Engineer: One strand of this target carries a leucine surrounded by charged residues. What protein are we looking at?

Analyst: A head-tail adaptor protein from Cyclobacteriaceae, possibly just one domain of it. Nothing here is measured: every structure and outcome is a computed prediction.

Engineer: The target sequence is: MNVGGFDRLVRIEEVSITRNSYGEEVIEWVEVETVFAEKYDKLNRESFQANQLVASTSTVFTMYFLDGVTERMRLVDLDTNVIYQIEGIKEVGYREGLQLLTFTKDRFSNE

The starting design, an 88-residue minibinder, is: SKSRKKAIKKAKKLEKEAKKQPKKIRKKLLRWLRIAIRLLKEGSKEAAKILKLMKKALERQGGGQKEFLKEFIKRIDKLIKFLEKENQ

Predicted starting complex, target first:
Amino acid sequence: MNVGGFDRLVRIEEVSITRNSYGEEVIEWVEVETVFAEKYDKLNRESFQANQLVASTSTVFTMYFLDGVTERMRLVDLDTNVIYQIEGIKEVGYREGLQLLTFTKDRFSNE
Amino acid sequence: SKSRKKAIKKAKKLEKEAKKQPKKIRKKLLRWLRIAIRLLKEGSKEAAKILKLMKKALERQGGGQKEFLKEFIKRIDKLIKFLEKENQ
């Protein structure tokens, strides 16, 4: 695993659901860990779909192995503050690294 | 706070020093320091954590780059200790 490209600081967060003083459920994202990772767009290609040029993007983060990372967690790129949802997790080697297949949440205006 | 402003000043001095580093590491150092400076300006205690991760990453650099970075790492360590003393 080439660690020379781990130049991005990312924060891994998990959801914590609490209730406010009005009884409403409040989603609170809490830090699990902040790590260095390599970031690249996996599908940096163009294709035609329904007579339109479509750019399909998934972002892959590669990091050192960390126990307990799940697809229910999210990543925050600390350089840009962009939020990425984890779609898949692949272990690299034996407990050596993780590849996190992600997509950006900001595209769907969830804020 | 005066301590936060002093920490930001120290971090900006590190930013100037990072600009003098070899091209291979310069971009990475500047990216990391920008994050740290932003967190200090926001009053986030996470800044010390980021600097610690940065120090560890630089100490793990193999080959000849380690010698370039020895003084730089030393100054990062001093800033970390300053921030930890403030956070007591």

All mutations are in the binder, and the best design so far is the template. Does E46T, in helix 3, enhance predicted affinity over the start?

Analyst: The start has no reliable pose, so E46 has no known partners. Predicted affinity is diminished, and the variant's placement is just as uncertain, leaving no contacts to explain why.

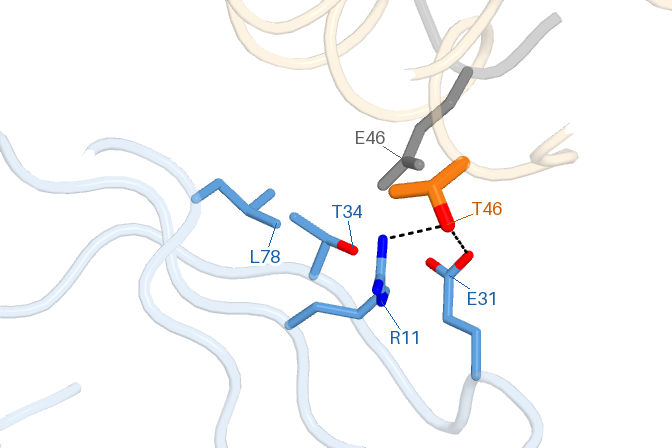
E46T near target R11, E31 and T34, with the old side chain gray, the new one orange and target residues blue. The close-ups each come from a single predicted structure, whose polar contacts are dashed; the description keeps to bonds found in a majority of the models.

Engineer: How would K28Y, in helix 2, change the modelled interaction?

Analyst: K28 has no established contacts either. The mutation is predicted to weaken the interaction, and without a trustworthy pose the cause stays open.

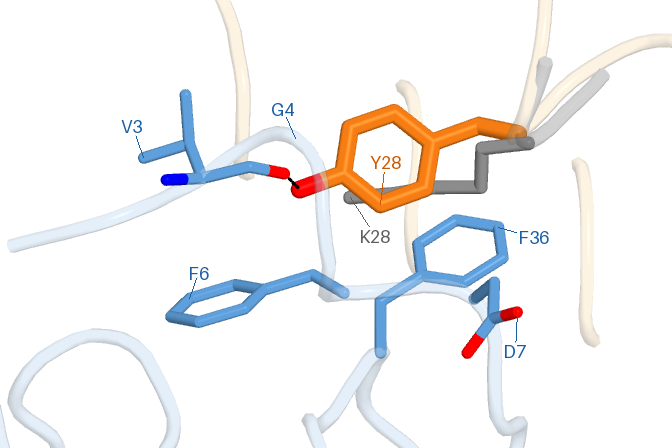
K28Y near target F6, D7 and F36, with the old binder laid onto the new pose.

Engineer: Does I50V, in helix 3, retain, exceed or fall short of the start's predicted binding?

Analyst: I50 likewise has no known partner. The variant exceeds the start in the prediction and becomes the template. A credible pose appears, with V50 against target L9. Losing a methylene may let the helix settle closer while keeping a hydrophobic contact.

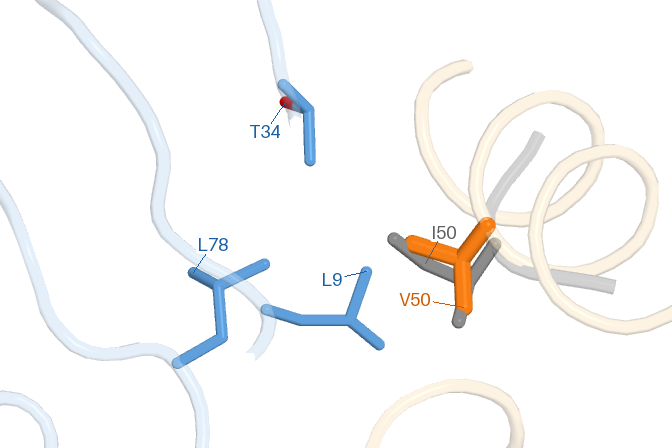
I50V near target L9, T34 and L78.

Engineer: True or false: K49R strengthens predicted binding.

Analyst: K49, in helix 3, forms a salt bridge with target E31. False; predicted binding gets much weaker, and the pose becomes uncertain. The charge is preserved, so arginine's broader tip may be the difficulty.

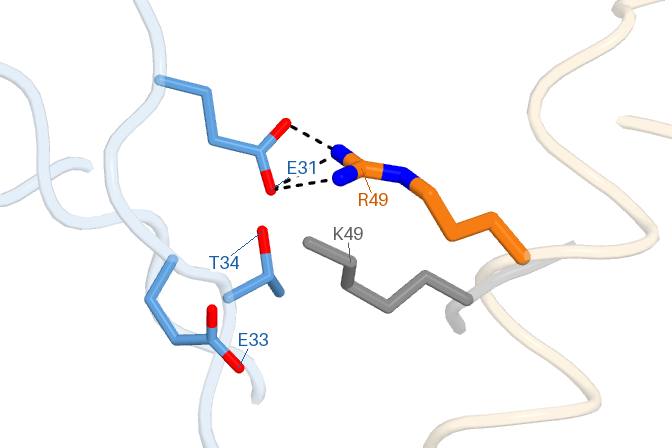
K49R near target E31, E33 and T34.

Engineer: Does R31H+E46T+L53F tend to improve or spoil modelled binding?

Analyst: Binder R31, in helix 2, pairs with target D7 and lies against R8 and D79, despite sharing R8's charge. E46 pairs with target R11 and hydrogen-bonds to T34, close to the like-charged E31. L53, in helix 3, rests on target L9, T34 and F36. The combination spoils predicted binding badly, leaving no dependable pose. Lost salt bridges or a crowding ring could be responsible, but their effects cannot be separated.

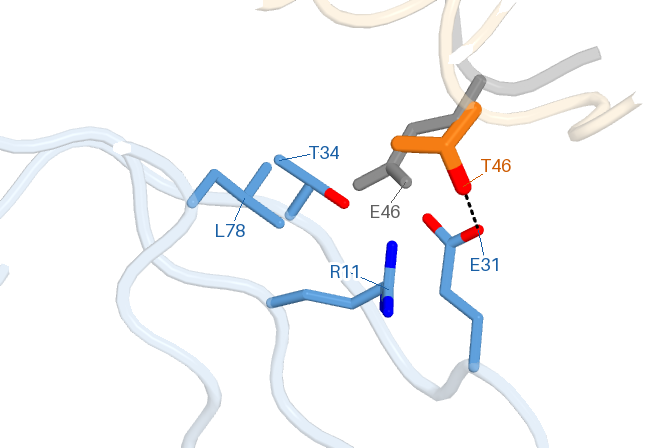
E46T, one of this variant's mutations, near target R11, E31 and T34.

Engineer: After I35R, how well is the binder expected to bind?

Analyst: I35, in helix 2, nestles against target L9, L78 and D79. Probably far less well than before, with no settled pose. Although an aspartate is nearby, a long, charged side chain likely suits the leucines poorly.

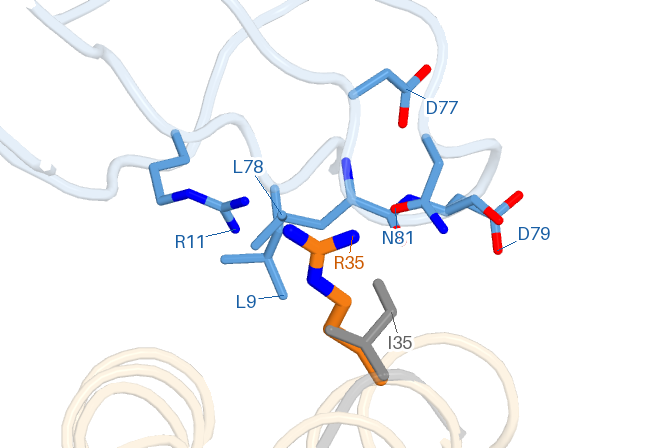
I35R near target L9, L78 and D79, overlaid on the earlier pose.

Engineer: Does A57I show enhanced predicted affinity over the template?

Analyst: A57, in helix 3, sits against target F36. No, predicted affinity is greatly diminished, and the docking is no longer reliable. There may be room beside that ring for little more than a methyl group.

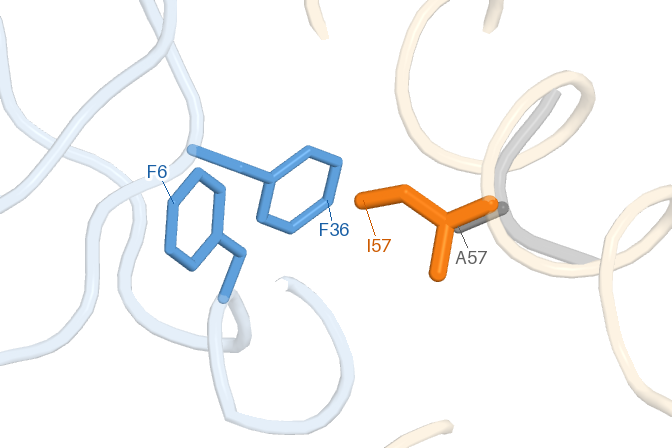
A57I near target F6 and F36, overlaid on the earlier pose.

Engineer: How would E46K change the modelled interaction?

Analyst: E46 has its salt bridge to target R11 and hydrogen bond to T34, with target E31 close by. Reversing the charge is predicted to weaken the interaction sharply. No clear pose remains; a positive charge facing R11 is a plausible cause.

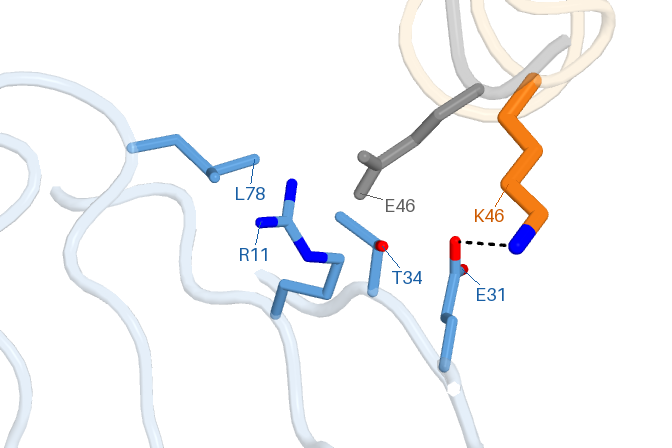
E46K near target R11, E31 and T34.

Engineer: Does K49H retain, exceed or fall short of the template's predicted binding?

Analyst: It replaces the lysine paired with target E31. The variant falls far short in the prediction and cannot be placed with confidence. Histidine's rigid ring may fit awkwardly here, as arginine's tip may.

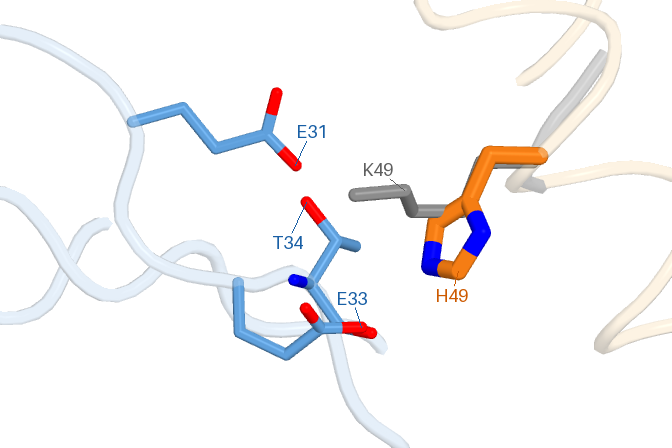
K49H near target E31, E33 and T34, overlaid on the earlier pose.

Engineer: True or false: M54I strengthens predicted binding.

Analyst: M54, in helix 3, only grazes target F36. True, predicted binding improves greatly, and this becomes the template. I54 also just brushes F36, so its own contact doesn't explain the gain. Elsewhere, binder R31 gains a hydrogen bond to target D7's backbone and stops leaning on R8, while binder L53 reaches target V35. The stiffer side chain may adjust how the helices sit.

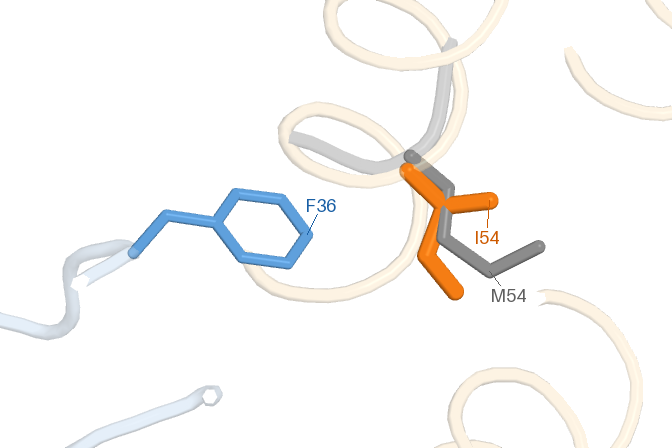
M54I beside target F36.

Engineer: Does K28L+I35L+I54M tend to improve or spoil modelled binding?

Analyst: K28 lies against target D7, I35 against L9, L78 and D79, and I54 lightly against F36. Predicted binding suffers heavily, and the pose is lost. Restoring methionine undoes the previous gain, which may be explanation enough, so neither new leucine can be judged alone.

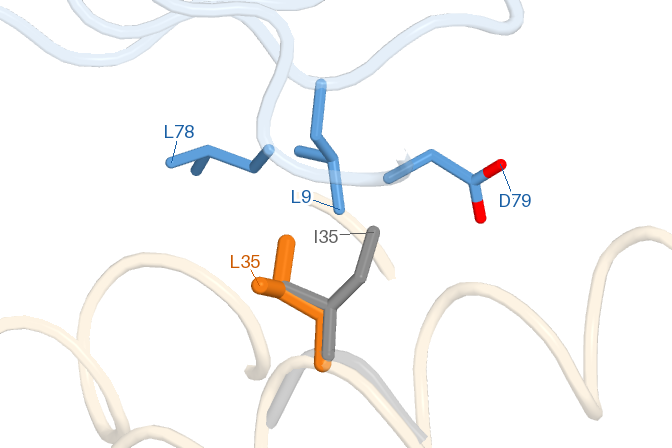
I35L, one of this variant's mutations, near target L9, L78 and D79, overlaid on the earlier pose.

Engineer: After I35V+E46R+I54Y, how well is the binder expected to bind?

Analyst: I35 covers the target's leucines, E46 pairs with target R11 and touches E31 and T34, and I54 skims F36. Probably far less well, with no convincing pose. A positive charge at 46 echoes E46K, but the smaller valine or bulky tyrosine could also contribute.

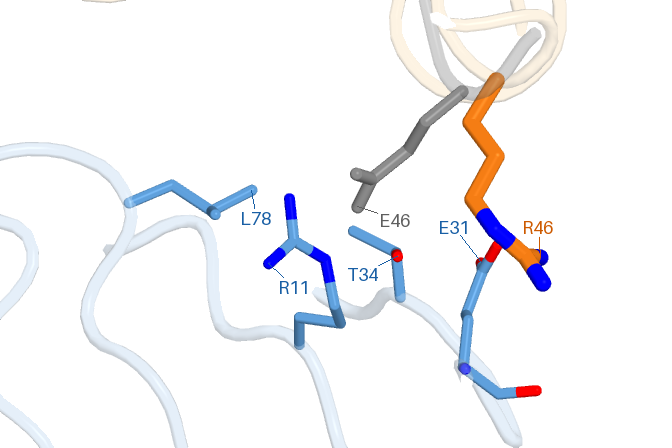
E46R, one of this variant's mutations, near target R11, E31 and T34, overlaid on the earlier pose.

Engineer: Does I35Y+L39D+E46D show enhanced predicted affinity?

Analyst: I35 and E46 start from those same contacts, and L39, in helix 2, only just reaches target R11. No, predicted affinity is greatly diminished. Y35 spreads over target R8, L9, F36 and D79, hydrogen-bonding to D79 and L9's backbone, but neither new aspartate holds a steady contact. Binder R31 rearranges around target D7 and D79. Binder W32 leaves target L9 and moves its backbone-directed hydrogen bond from D7 to F6. The interface seems to shift, and tyrosine's new contacts apparently don't make up for the losses.

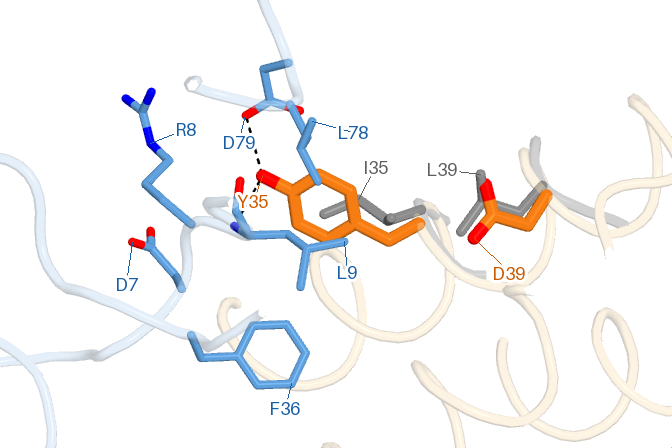
I35Y and L39D near target R8, L9, F36 and D79, with the old binder laid onto the new pose.

Engineer: How would K28R+E46T+K49S change the modelled interaction?

Analyst: K28 rests on target D7, and E46 pairs with R11 beside the like-charged E31. K49 now bridges to target E31 and E33 and touches T34. The combination is predicted to strengthen the interaction and becomes the template. T46 hydrogen-bonds to target R11 and E31 and fits against both and T34. S49 hydrogen-bonds to target E31, R28 hardly reaches D7, and binder V50 regains contact with L9.

Neutral hydroxyls may suit this mixed-charge patch because they can bond to either sign without repulsion, though no single mutation can take the credit. E46T fares worse on the starting design, so context seems to matter.

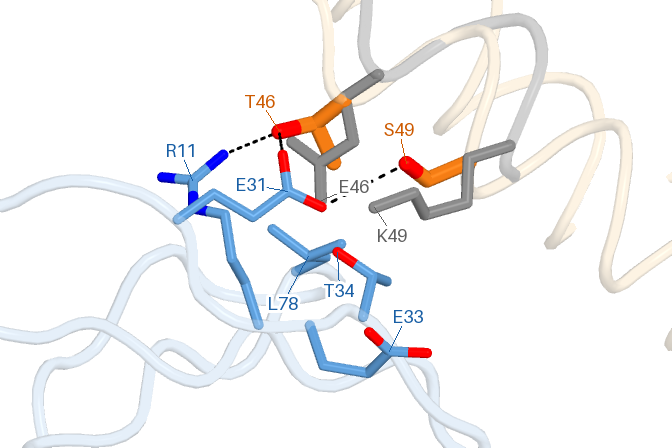
E46T and K49S near target R11, E31, E33 and T34.

Engineer: Does R31Q+I35H+S49D retain, exceed or fall short of the template's predicted binding?

Analyst: Binder R31 bridges target D7 and D79 and bonds to D7's backbone. I35 lies on the target's leucines, and S49 bonds to target E31. The variant falls far short in the prediction, with no reliable pose. It removes a charge between aspartates, puts a polar ring on leucines and sets an acid beside an acid; any could matter.

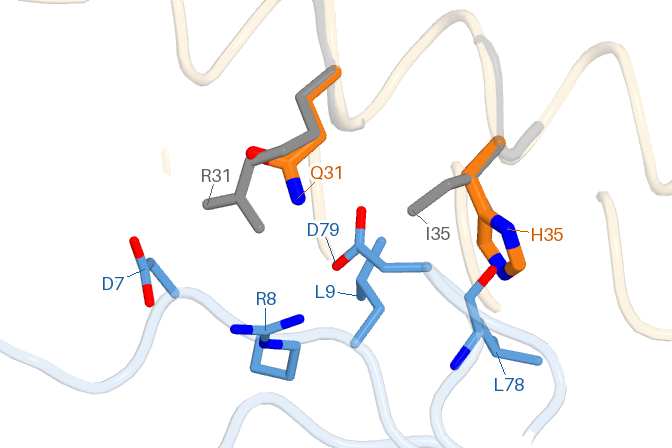
I35H and R31Q near target D7, L9, L78 and D79, overlaid on the earlier pose.

Engineer: True or false: I35F strengthens predicted binding.

Analyst: I35 fits against target L9, L78 and D79. False; predicted binding gets much weaker, and the placement turns doubtful. Phenylalanine is hydrophobic too, so this spot probably selects for shape as well.

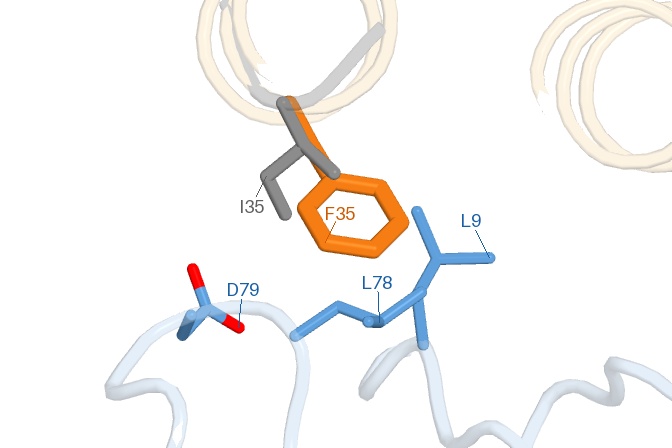
I35F near target L9, L78 and D79, overlaid on the earlier pose.

Engineer: Does S49D alone tend to improve or spoil modelled binding?

Analyst: S49 hydrogen-bonds to target E31. The mutation seems to do neither in the prediction, so the template stays. D49 loses that bond and sits near E31's like charge, suggesting the bond contributes little. The loss with R31Q+I35H+S49D therefore more likely comes from helix 2.

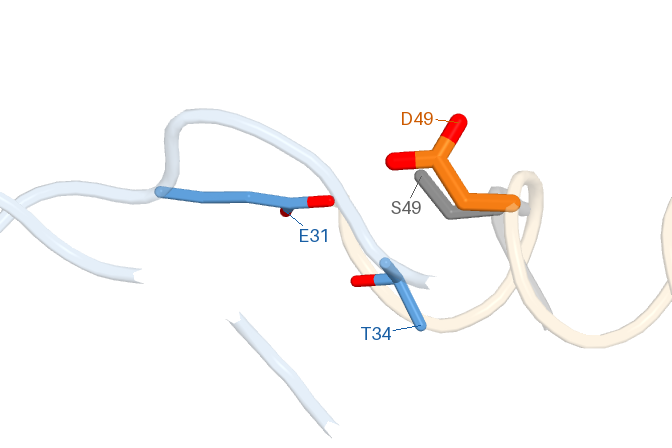
S49D near target E31 and T34.

Engineer: After R31Q+I35T+L39G, how well is the binder expected to bind?

Analyst: Binder R31 spans the target's aspartates, I35 covers its leucines, and L39 brushes target R11 and L78. Probably far less well, and no firm pose survives. Salt bridges and hydrophobic surface go together, and glycine may loosen the helix, so the blame cannot be divided.

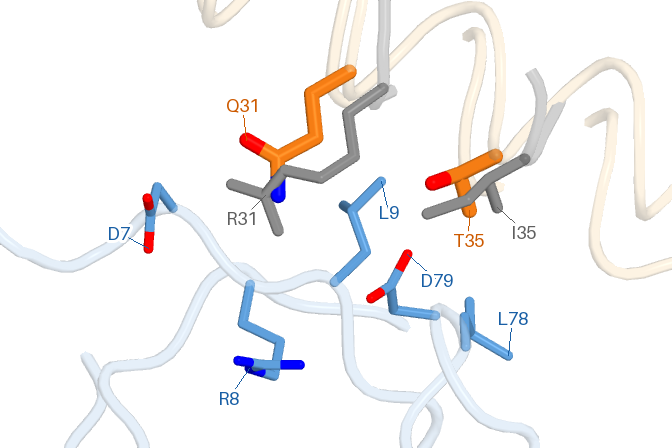
I35T and R31Q near target D7, L9, L78 and D79.

Engineer: Does R28K show enhanced predicted affinity over the template?

Analyst: R28 makes only glancing contact with target D7. No, predicted affinity is comparable, and the template stays. K28 lies against D7 and hydrogen-bonds to target G4's backbone, without evident benefit. This suggests the earlier gain from K28R+E46T+K49S comes mainly from positions 46 and 49.

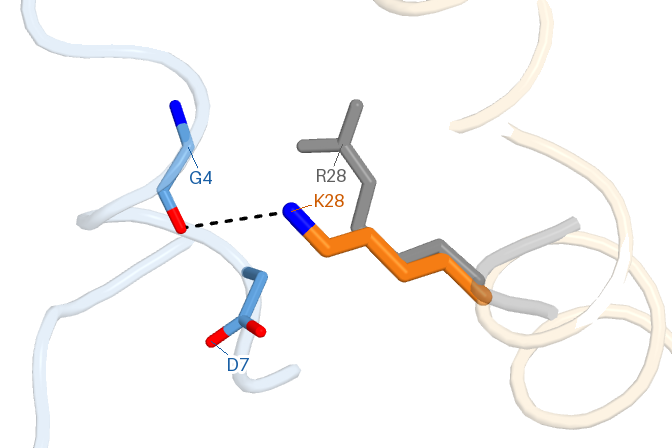
R28K near target G4 and D7.

Engineer: Which design comes out best overall?

Analyst: The one carrying K28R+E46T+K49S+I50V+M54I, which has a confidently modelled interface and is predicted to bind far better than the start. Its sequence is: SKSRKKAIKKAKKLEKEAKKQPKKIRKRLLRWLRIAIRLLKEGSKTAASVLKLIKKALERQGGGQKEFLKEFIKRIDKLIKFLEKENQ

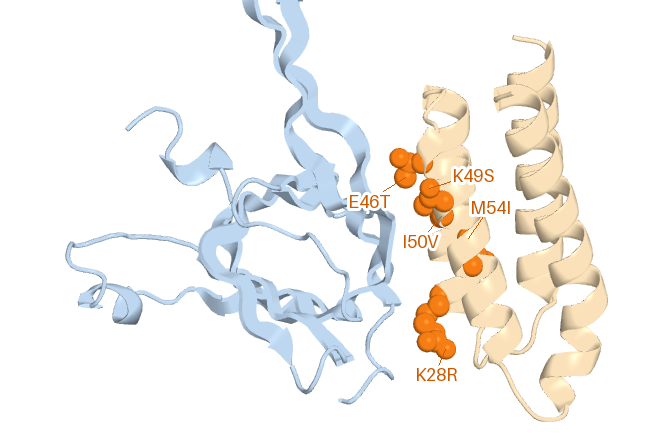
The final complex, with the target pale blue, the binder pale orange and side chains that differ from the start as orange spheres.

Engineer: What does this target want from a binder?

Analyst: The predictions favor closely fitted hydrophobic side chains over target L9, L78 and F36: binder W32, I35, V50, L53 and a small A57. Isoleucine is also preferred to methionine at binder position 54, despite little direct contact.

Around that core, they favor binder R31 between target D7 and D79, although it is only ever changed alongside other residues. Binder R38 hydrogen-bonds to target N81 and L78's backbone but, like W32, is never varied. Facing target R11 and E31, the favored pairing is small and polar, T46 with S49. Position 49 also tolerates aspartate, and 28 takes lysine or arginine.

The predictions argue against a large charged or aromatic side chain at binder position 35, bulk at 57, a positive charge at 46, and arginine or histidine at 49.